The target was UPF0102 protein SE15_06040 from Anaerolineae: MKNYNHSLGSWGERLAAAYLAERGFEILERNFYTPYGELDLVIRRANEMVFVEVKTRSSEMFGWPELALTPKKRAHLLNAALYYLEQHPEFEGDWRIDVIAIRRVIGKKSPELLWIENVLA

The starting antibody Fv, numbered sequentially along each chain, was: VH: QVQLVESGGGVVQPGRSLRLSCAASGFTFSNYDMHWVRQAPGKGLEWVAIIWYDGNNKYYADSVKGRFTISRDNSKNTLHLQMNSLRAEDTAIYYCARNLESRGGDDYIGLIAVWGQGTTVTVSS VL: QSVLTQPPSVSEAPRQRVTISCSGSSSNIGDYEINWYQQFPGKAPKLLIYYDDFRPSGVSDRFSGSKSGTSASLAISGLQSEDEAYYYCAADDSSRKSYVFGGGTKLTVL

Computed backbone of the complex, before any changes:
Amino acid sequence: MKNYNHSLGSWGERLAAAYLAERGFEILERNFYTPYGELDLVIRRANEMVFVEVKTRSSEMFGWPELALTPKKRAHLLNAALYYLEQHPEFEGDWRIDVIAIRRVIGKKSPELLWIENVLA
Amino acid sequence: QVQLVESGGGVVQPGRSLRLSCAASGFTFSNYDMHWVRQAPGKGLEWVAIIWYDGNNKYYADSVKGRFTISRDNSKNTLHLQMNSLRAEDTAIYYCARNLESRGGDDYIGLIAVWGQGTTVTVSS
Amino acid sequence: QSVLTQPPSVSEAPRQRVTISCSGSSSNIGDYEINWYQQFPGKAPKLLIYYDDFRPSGVSDRFSGSKSGTSASLAISGLQSEDEAYYYCAADDSSRKSYVFGGGTKLTVL
């Protein structure tokens, strides 16, 4: 089936991918499934690999999506990232998990983006 | 550094064919969707075609559908445009172009951000 | 006839502000983010604004974008002679399954 995905989550992932790409990251994967859950974005710049969780909100509400990761979500993301790294032994650099939060508030013309690096540290 | 270098342009008569090539370097070519965009003399930009990173999906502008074929060779980091049944209105500079981000989403064309310098095709009697 | 409509030209004095409009439909600007490209004569286009109003590295904050409904605008403040170029809006279009460009606007700094 060929269609353009216009859901809120897909929109946020496209914006996050473009934002990261402009800052020099190559997007290696989107919506990558593992036995431990989905990796929203896998990106790389030189010897730095980043697993990015994307959270979006588009409503009349002010405020960011929930930025904290539950202990269960943290474990799933860590195991998913380790699964990906095991499948890519050619990669020998550093890695981390980041969160990108995106919101669009009624009355604003543009989305707002918050990038939180290394959330498991 | 990212580079896209087009070649294969020239002067041909209507009804004839040309094959354009684009040599890519400075990035992992097989991760990116690639485009052709053209610009007729003194005119605006017209998107021509996209090919997905793995070569499995292709979309064309209506003006070239059935006459042009986009293809890629990921082992040689090259993009191609086979242009058959050329018409006068196909006269343009043809740009090789790359999406800003590597492929990861489903069923969208995507943001063009990296451009070559173009190769000129003139279709004239 | 381009899918997205732009004025063919705009002009304004140095240090002033100019806007360039882009009008489309629900299948493009209505559903998708708008991007802007700058093209100097004889050169390839360059990405200027993406996803309505994000600027790539190296693009001056004098450039800004906005979108409302099926219309978008590029604003350039503090005009400089170096801003003389062609400007194109662009977006995905679901009904055409394609990327579509506006017809381009030539900016002249008086």

All structures and binding outcomes were computational predictions, not experimental measurements.

The first candidate carried heavy S102D + D106G. Heavy Ser102 had rested against target Ile27 and hydrogen-bonded to its backbone, while heavy Asp106 had only grazed target Asn3. Introducing the pair gave much looser predicted binding. No reliable pose emerged, but a carboxylate may have been unwelcome beside the target's backbone and acidic Glu26.

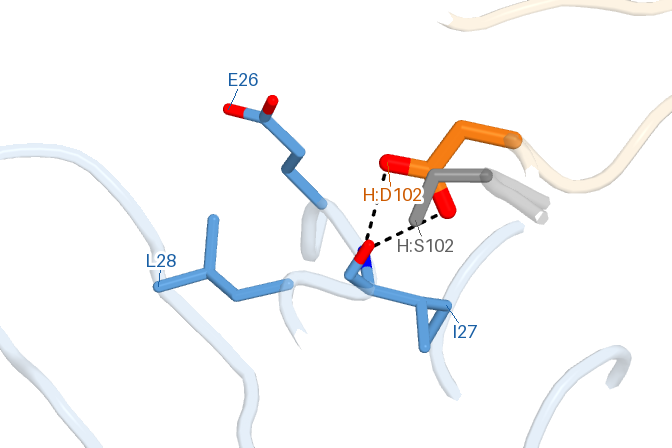
Heavy S102D beside target Glu26, Ile27 and Leu28, with the old side chain gray, the new one orange and target residues blue. Here and below, any dashes link polar atoms that lie close in one sampled model; the discussion ignores those that don't recur across predictions.

Heavy Y32I + D106Q replaced a tyrosine that lay against target Glu26 and the aspartate near target Asn3. This candidate was expected to bind far less avidly than the parent sequence. Its placement was uncertain; one possible cause was that isoleucine lacked the reach and flat face of the aromatic ring.

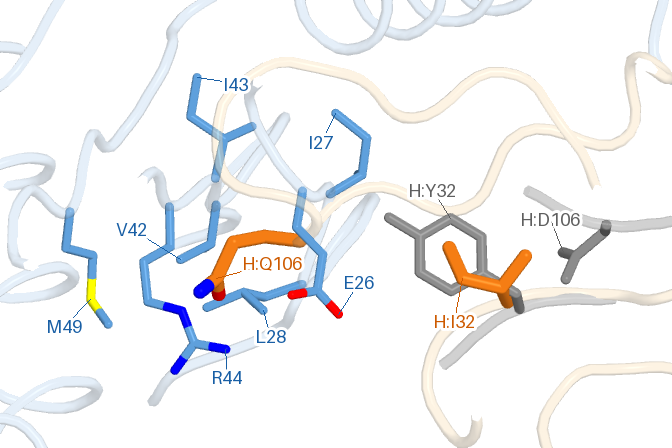
Heavy Y32I + D106Q laid onto the parent pose, with target residues including Glu26, Ile27 and Leu28.

Heavy G104N + light Y32Q altered a glycine that brushed target Arg30 and a tyrosine seated against target Tyr4 and His6. Together, the mutations compromised the predicted affinity. The complex could not be modelled with confidence. Lost ring packing or reduced loop flexibility could each have contributed.

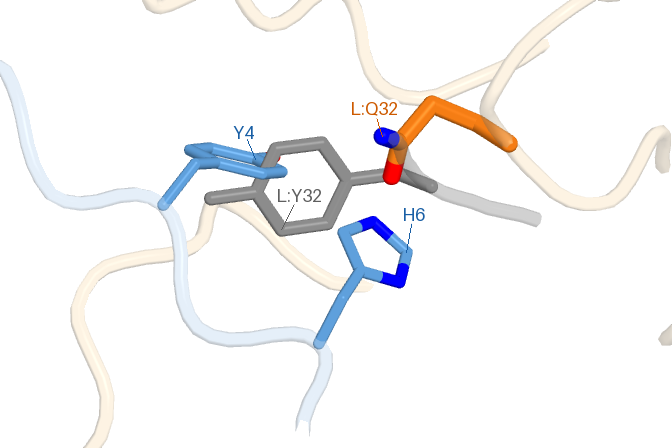
Light Y32Q beside target Tyr4 and His6.

Heavy Y32W + light D92S enlarged the ring against target Glu26 and removed a charge that had scarcely reached target Tyr4. With these mutations, predicted binding held about steady, and the parent sequence was retained. The tryptophan still lay against target Glu26, although heavy Thr28 lost its hydrogen bond to that residue, and light Ser92 made no lasting contact. A larger aromatic ring thus seemed tolerable at heavy position 32.

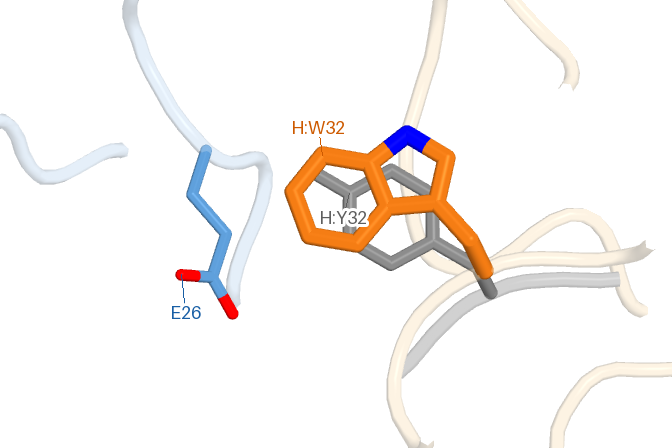
Heavy Y32W beside target Glu26.

Heavy N31D + light Y32E put acids in place of an asparagine hydrogen-bonded to target Glu26 and the tyrosine against target Tyr4 and His6. The prediction was that binding went down. No dependable pose was obtained. The aspartate, lacking the amide's hydrogen-bond donor, may have repelled target Glu26, while the glutamate offered no ring for packing.

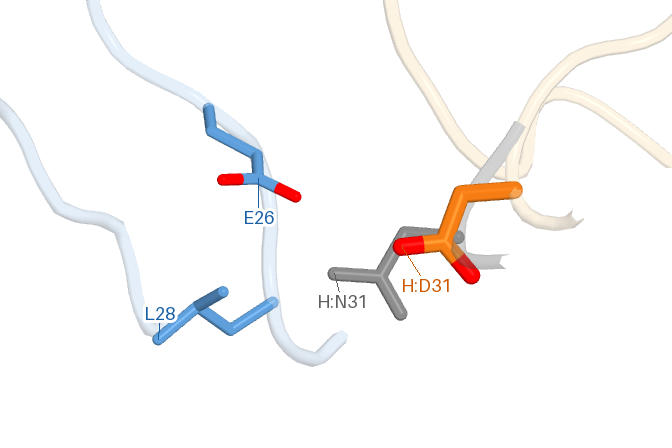
Heavy N31D beside target Glu26 and Leu28.

In heavy G105P + light S57T, the original glycine had skimmed target Arg30, and the serine had bonded to target Glu22 through its own backbone alone. When both mutations were introduced, modelled binding tightened, and this candidate became the parent sequence. Light Thr57 kept the backbone bond and added a side-chain hydrogen bond to target Glu22, whereas heavy Pro105 only brushed target Arg14 and Arg30. Light Glu33 exchanged its salt bridge with target Arg14 for a hydrogen bond to target Tyr4. The gain may have come from the threonine's bond, from proline stiffening the loop, or from both.

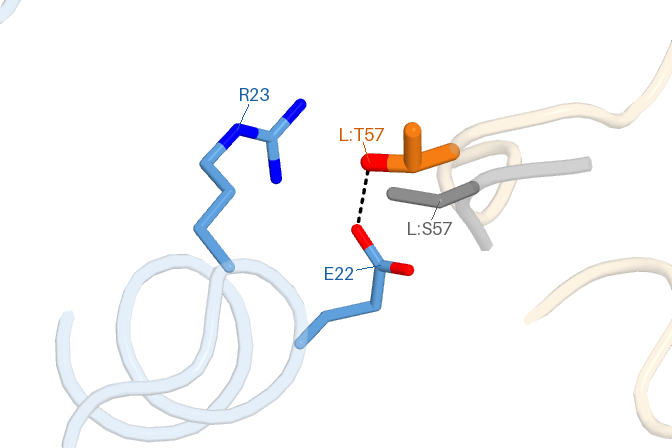
Light S57T beside target Glu22 and Arg23.

Light F54L + T57I changed a phenylalanine nestled among target Leu15, Tyr19 and Pro111, along with the threonine bonded to target Glu22. The candidate was predicted to bind less avidly than the parent sequence. The leucine reached only target Leu15. The isoleucine touched target Glu22 and kept the backbone bond but had no hydroxyl to offer. Poorer coverage of the hydrophobic patch and the missing side-chain bond plausibly outweighed polar contacts gained elsewhere.

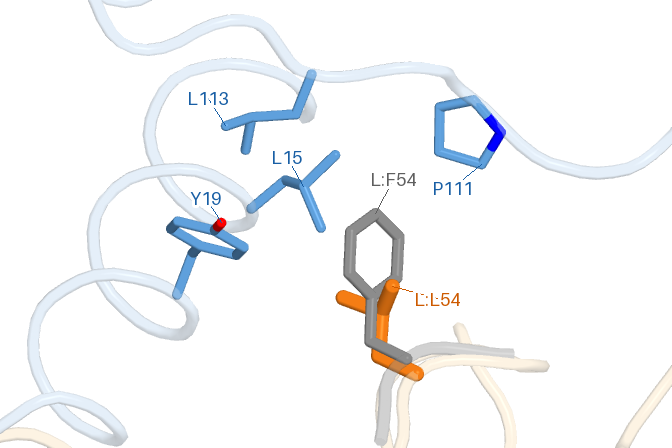
Light F54L beside target Leu15, Tyr19, Pro111 and Leu113.

Heavy N57K + light D53S replaced an asparagine with no stable target contact and an aspartate that had touched and hydrogen-bonded to target Ser110. The pair improved the computed affinity and was carried forward. Heavy Lys57 made no persistent contact either, and light Ser53 merely grazed target Ser110 and Pro111, so the contacts did not explain the gain. Both mutations shifted the binder's charge in the positive direction, which may have mattered.

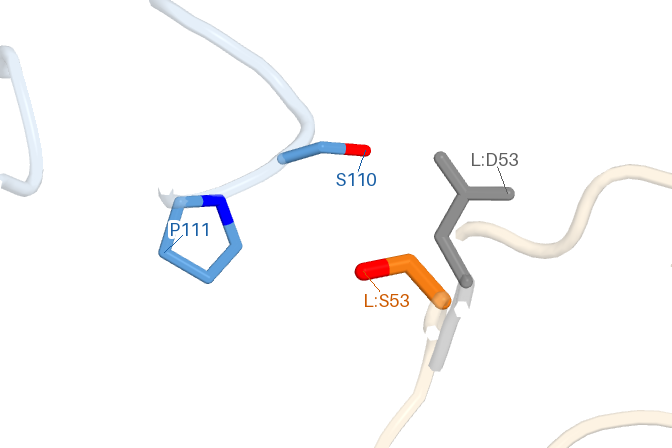
Light D53S beside target Ser110 and Pro111.

Heavy S102F + light Y51L came next. In the parent sequence, the serine bonded to the backbone of target Ile27 and, through its own backbone, to target Arg30. The tyrosine lay along target Trp11, Arg14 and Leu15, hydrogen-bonding to the backbone of that helix. With these mutations, predicted binding weakened sharply. The phenylalanine spread over target Ile27 through Arg30 without the bond to Ile27, and the leucine touched only target Leu15. The pose shifted, and heavy Glu101 lost its salt bridge to target Arg30, suggesting that added bulk at one site, lost bulk at the other, or both had unseated the binder.

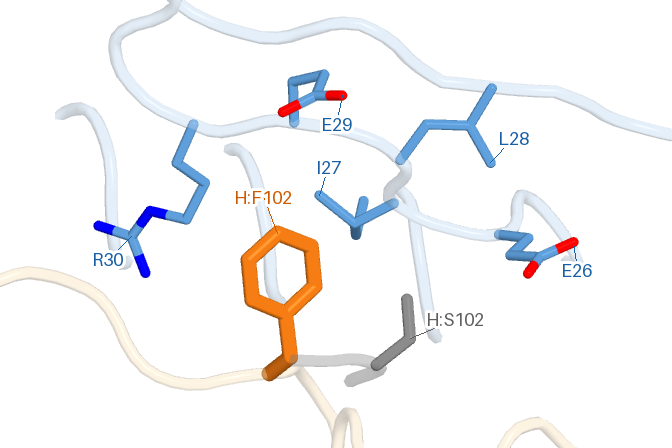
Heavy S102F beside target Glu26 through Arg30.

Heavy S102T + D106W added a methyl group to the same serine and replaced an aspartate that now lightly touched target Lys2. Here the computed result was a steep fall in binding. The threonine preserved the serine's hydrogen bonds, and the tryptophan settled against target Ser10. However, heavy Glu101 withdrew from target Ala17 and Ala21, and heavy Arg103 lost its backbone bond to target Arg30. Either larger side chain may have distorted the CDR-H3 loop that carried them.

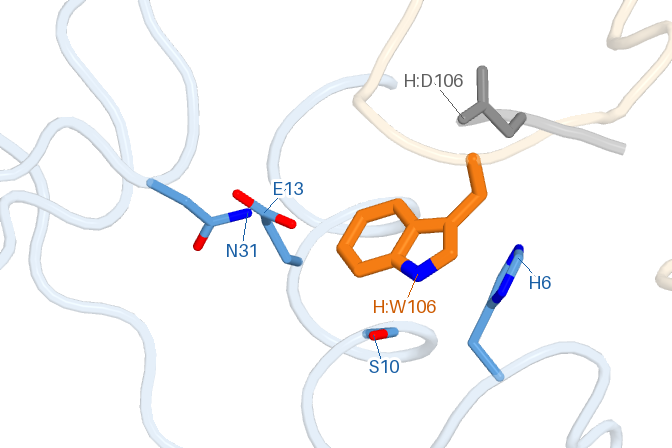
Heavy D106W near target His6, Ser10, Glu13 and Asn31, with the parent binder laid onto the new pose.

Heavy S102P + light T57P placed prolines at the serine bonded to target Ile27 and Arg30 and the threonine bonded to target Glu22. Introducing them led to far looser predicted binding, with no trustworthy pose. Proline has neither a hydroxyl nor a backbone amide hydrogen, so hydrogen bonding probably suffered at both sites.

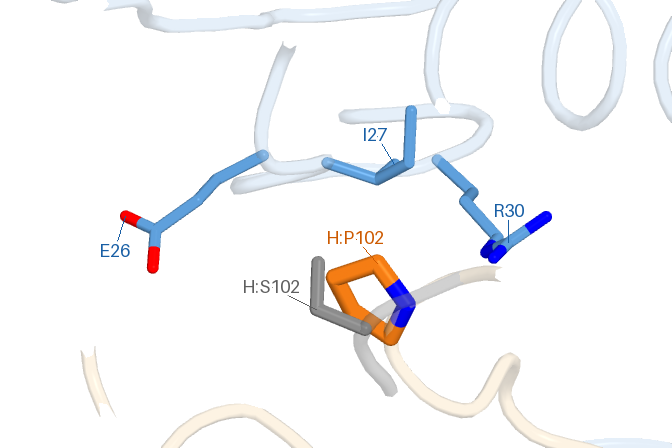
Heavy S102P laid onto the parent pose beside target Glu26, Ile27 and Arg30.

In heavy E101K + light S53K, the original glutamate had lain against target Ala17, Ala18 and Ala21 and formed a salt bridge with target Arg30. The serine had just reached target Ser110 and Pro111. This candidate was expected to bind much less avidly than the parent sequence. Its geometry was unresolved, but charge reversal beside target Arg30 was a likely cause, and the light-chain lysine may have added to the cost.

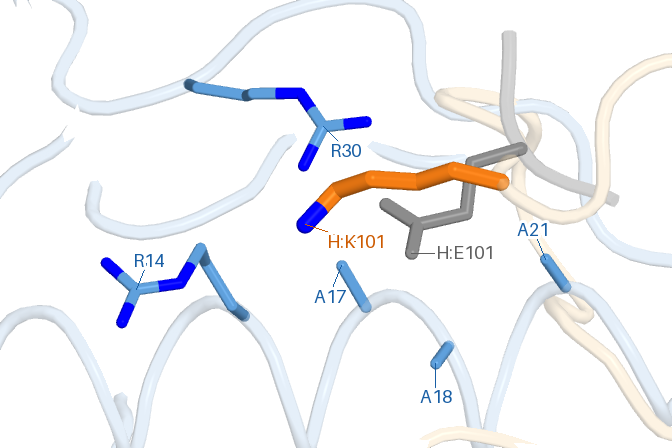
Heavy E101K laid onto the parent pose beside target Arg14, Ala17, Ala18, Ala21 and Arg30.

Light Y51E + S53G replaced the tyrosine along target Trp11, Arg14 and Leu15 and the serine near target Ser110. Once in the binder, these mutations severely compromised the modelled affinity. No convincing pose was found. Taken with the earlier leucine substitution, the result suggested that the target helix favored a broad ring at light position 51, although neither mutation was tested alone.

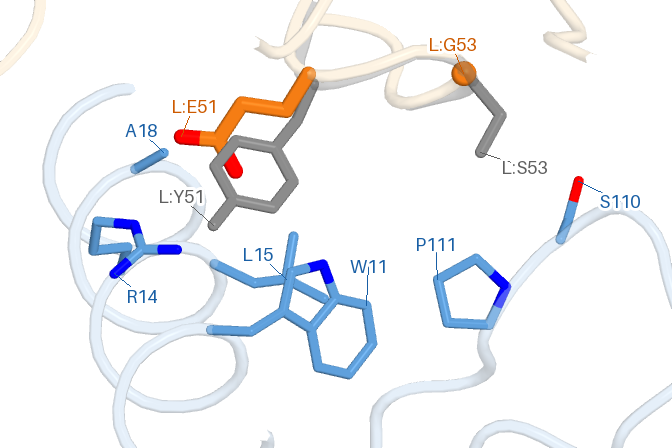
Light Y51E + S53G laid onto the parent pose, with target residues including Trp11, Arg14, Leu15 and Ser110.

Heavy S102F + light P56A changed the serine bonded to target Ile27 and Arg30 and a proline resting on target Glu22. With this pair, predicted binding weakened greatly. The alanine kept the proline's contact, while the phenylalanine covered target Ile27 through Arg30 without the serine's hydrogen bonds. Again the pose moved and the salt bridge from heavy Glu101 to target Arg30 broke. This recurrence with a different partner mutation pointed to the phenylalanine as the likely cause.

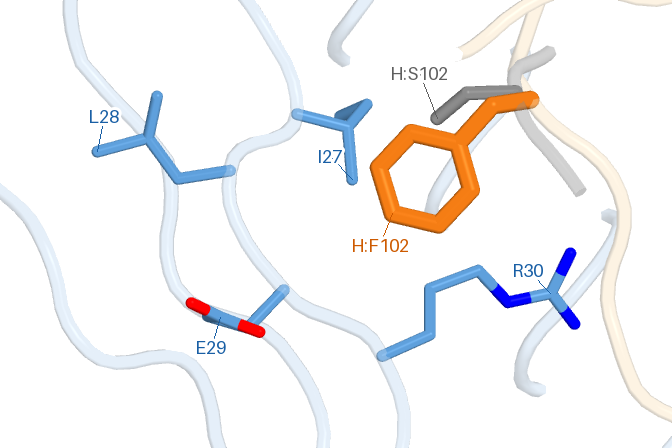
Heavy S102F beside target Ile27 through Arg30, with the parent binder laid onto the new pose.

Heavy D106R + Y108H replaced the aspartate grazing target Lys2 and a tyrosine set against target Tyr4. The prediction was that binding went up, and the candidate became the parent sequence. Heavy Arg106 formed a backbone-to-backbone hydrogen bond with target Lys2, and heavy His108 contacted both target Tyr4 and Arg14. Heavy Tyr59 also engaged target Met1, and heavy Pro105 settled onto target Arg30, although heavy Ser102 lost its bond to that arginine. Because the new bond at heavy position 106 involved only backbone atoms, a better loop fit against the target's N-terminus seemed more likely than a specific charge pairing.

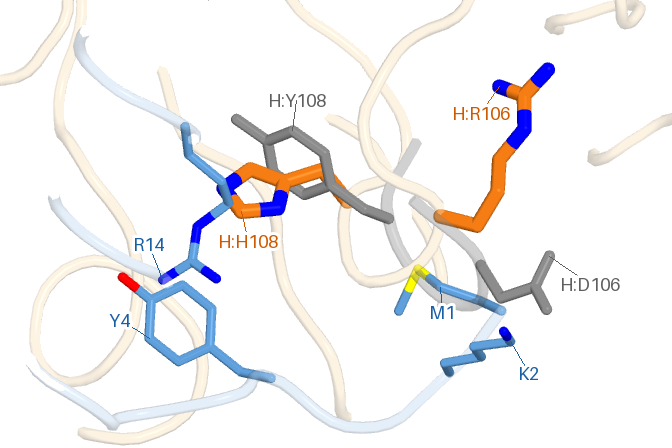
Heavy D106R + Y108H beside target Met1, Lys2, Tyr4 and Arg14.

Light D31Y + E33W put aromatic rings in place of an aspartate touching target His6 and a glutamate hydrogen-bonded to target Tyr4. Introducing both loosened predicted binding. The tyrosine lay along target Lys2, Asn3 and Tyr4, and the tryptophan met target Asn5, Trp11 and Arg14. Meanwhile, heavy Tyr59 released target Met1, and heavy Asn31 lost its bond to target Glu26. The new packing apparently did not repay the interactions it displaced.

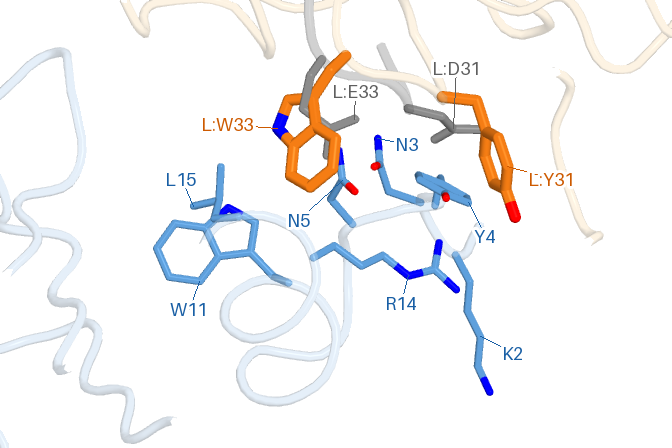
Light D31Y + E33W beside target Lys2 through Asn5, Trp11, Arg14 and Leu15.

The best design overall carried heavy N57K + G105P + D106R + Y108H and light D53S + S57T. It had a confidently modelled interface and was predicted to bind far better than the starting antibody. Its sequence was: VH: QVQLVESGGGVVQPGRSLRLSCAASGFTFSNYDMHWVRQAPGKGLEWVAIIWYDGNKKYYADSVKGRFTISRDNSKNTLHLQMNSLRAEDTAIYYCARNLESRGPRDHIGLIAVWGQGTTVTVSS VL: QSVLTQPPSVSEAPRQRVTISCSGSSSNIGDYEINWYQQFPGKAPKLLIYYDSFRPTGVSDRFSGSKSGTSASLAISGLQSEDEAYYYCAADDSSRKSYVFGGGTKLTVL

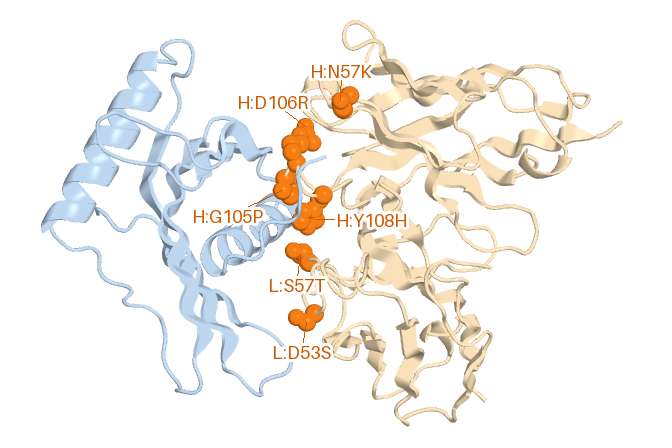
The final complex, with the target pale blue, the binder pale orange and side chains differing from the start as orange spheres.

Overall, the predictions favored aromatic and hydrophobic cover along the target helix from Arg14 to Glu22, supplied by light Tyr50, Tyr51 and Phe54 and heavy Leu100, with a hydroxyl at light position 57 for target Glu22. Along the adjoining target strand, they favored a neutral hydrogen-bond donor at heavy 31 and a ring at heavy 32 for Glu26, a small serine at heavy 102 for the Ile27 backbone, and an acid at heavy 101 for Arg30. Around the target's N-terminus and Arg14, the preferred arrangement combined light Tyr32 and Glu33 with heavy Tyr59, Pro105, Arg106, Asp107 and His108, the aspartate forming a salt bridge to target Arg14.

The predictions disfavored replacing heavy Ser102, placing like charges beside target Glu26 or Arg30, removing the rings at heavy 32 or light 32, 51 and 54, and crowding light 31 and 33 with large aromatics. Because every candidate carried paired mutations, these preferences for individual positions remained inferences.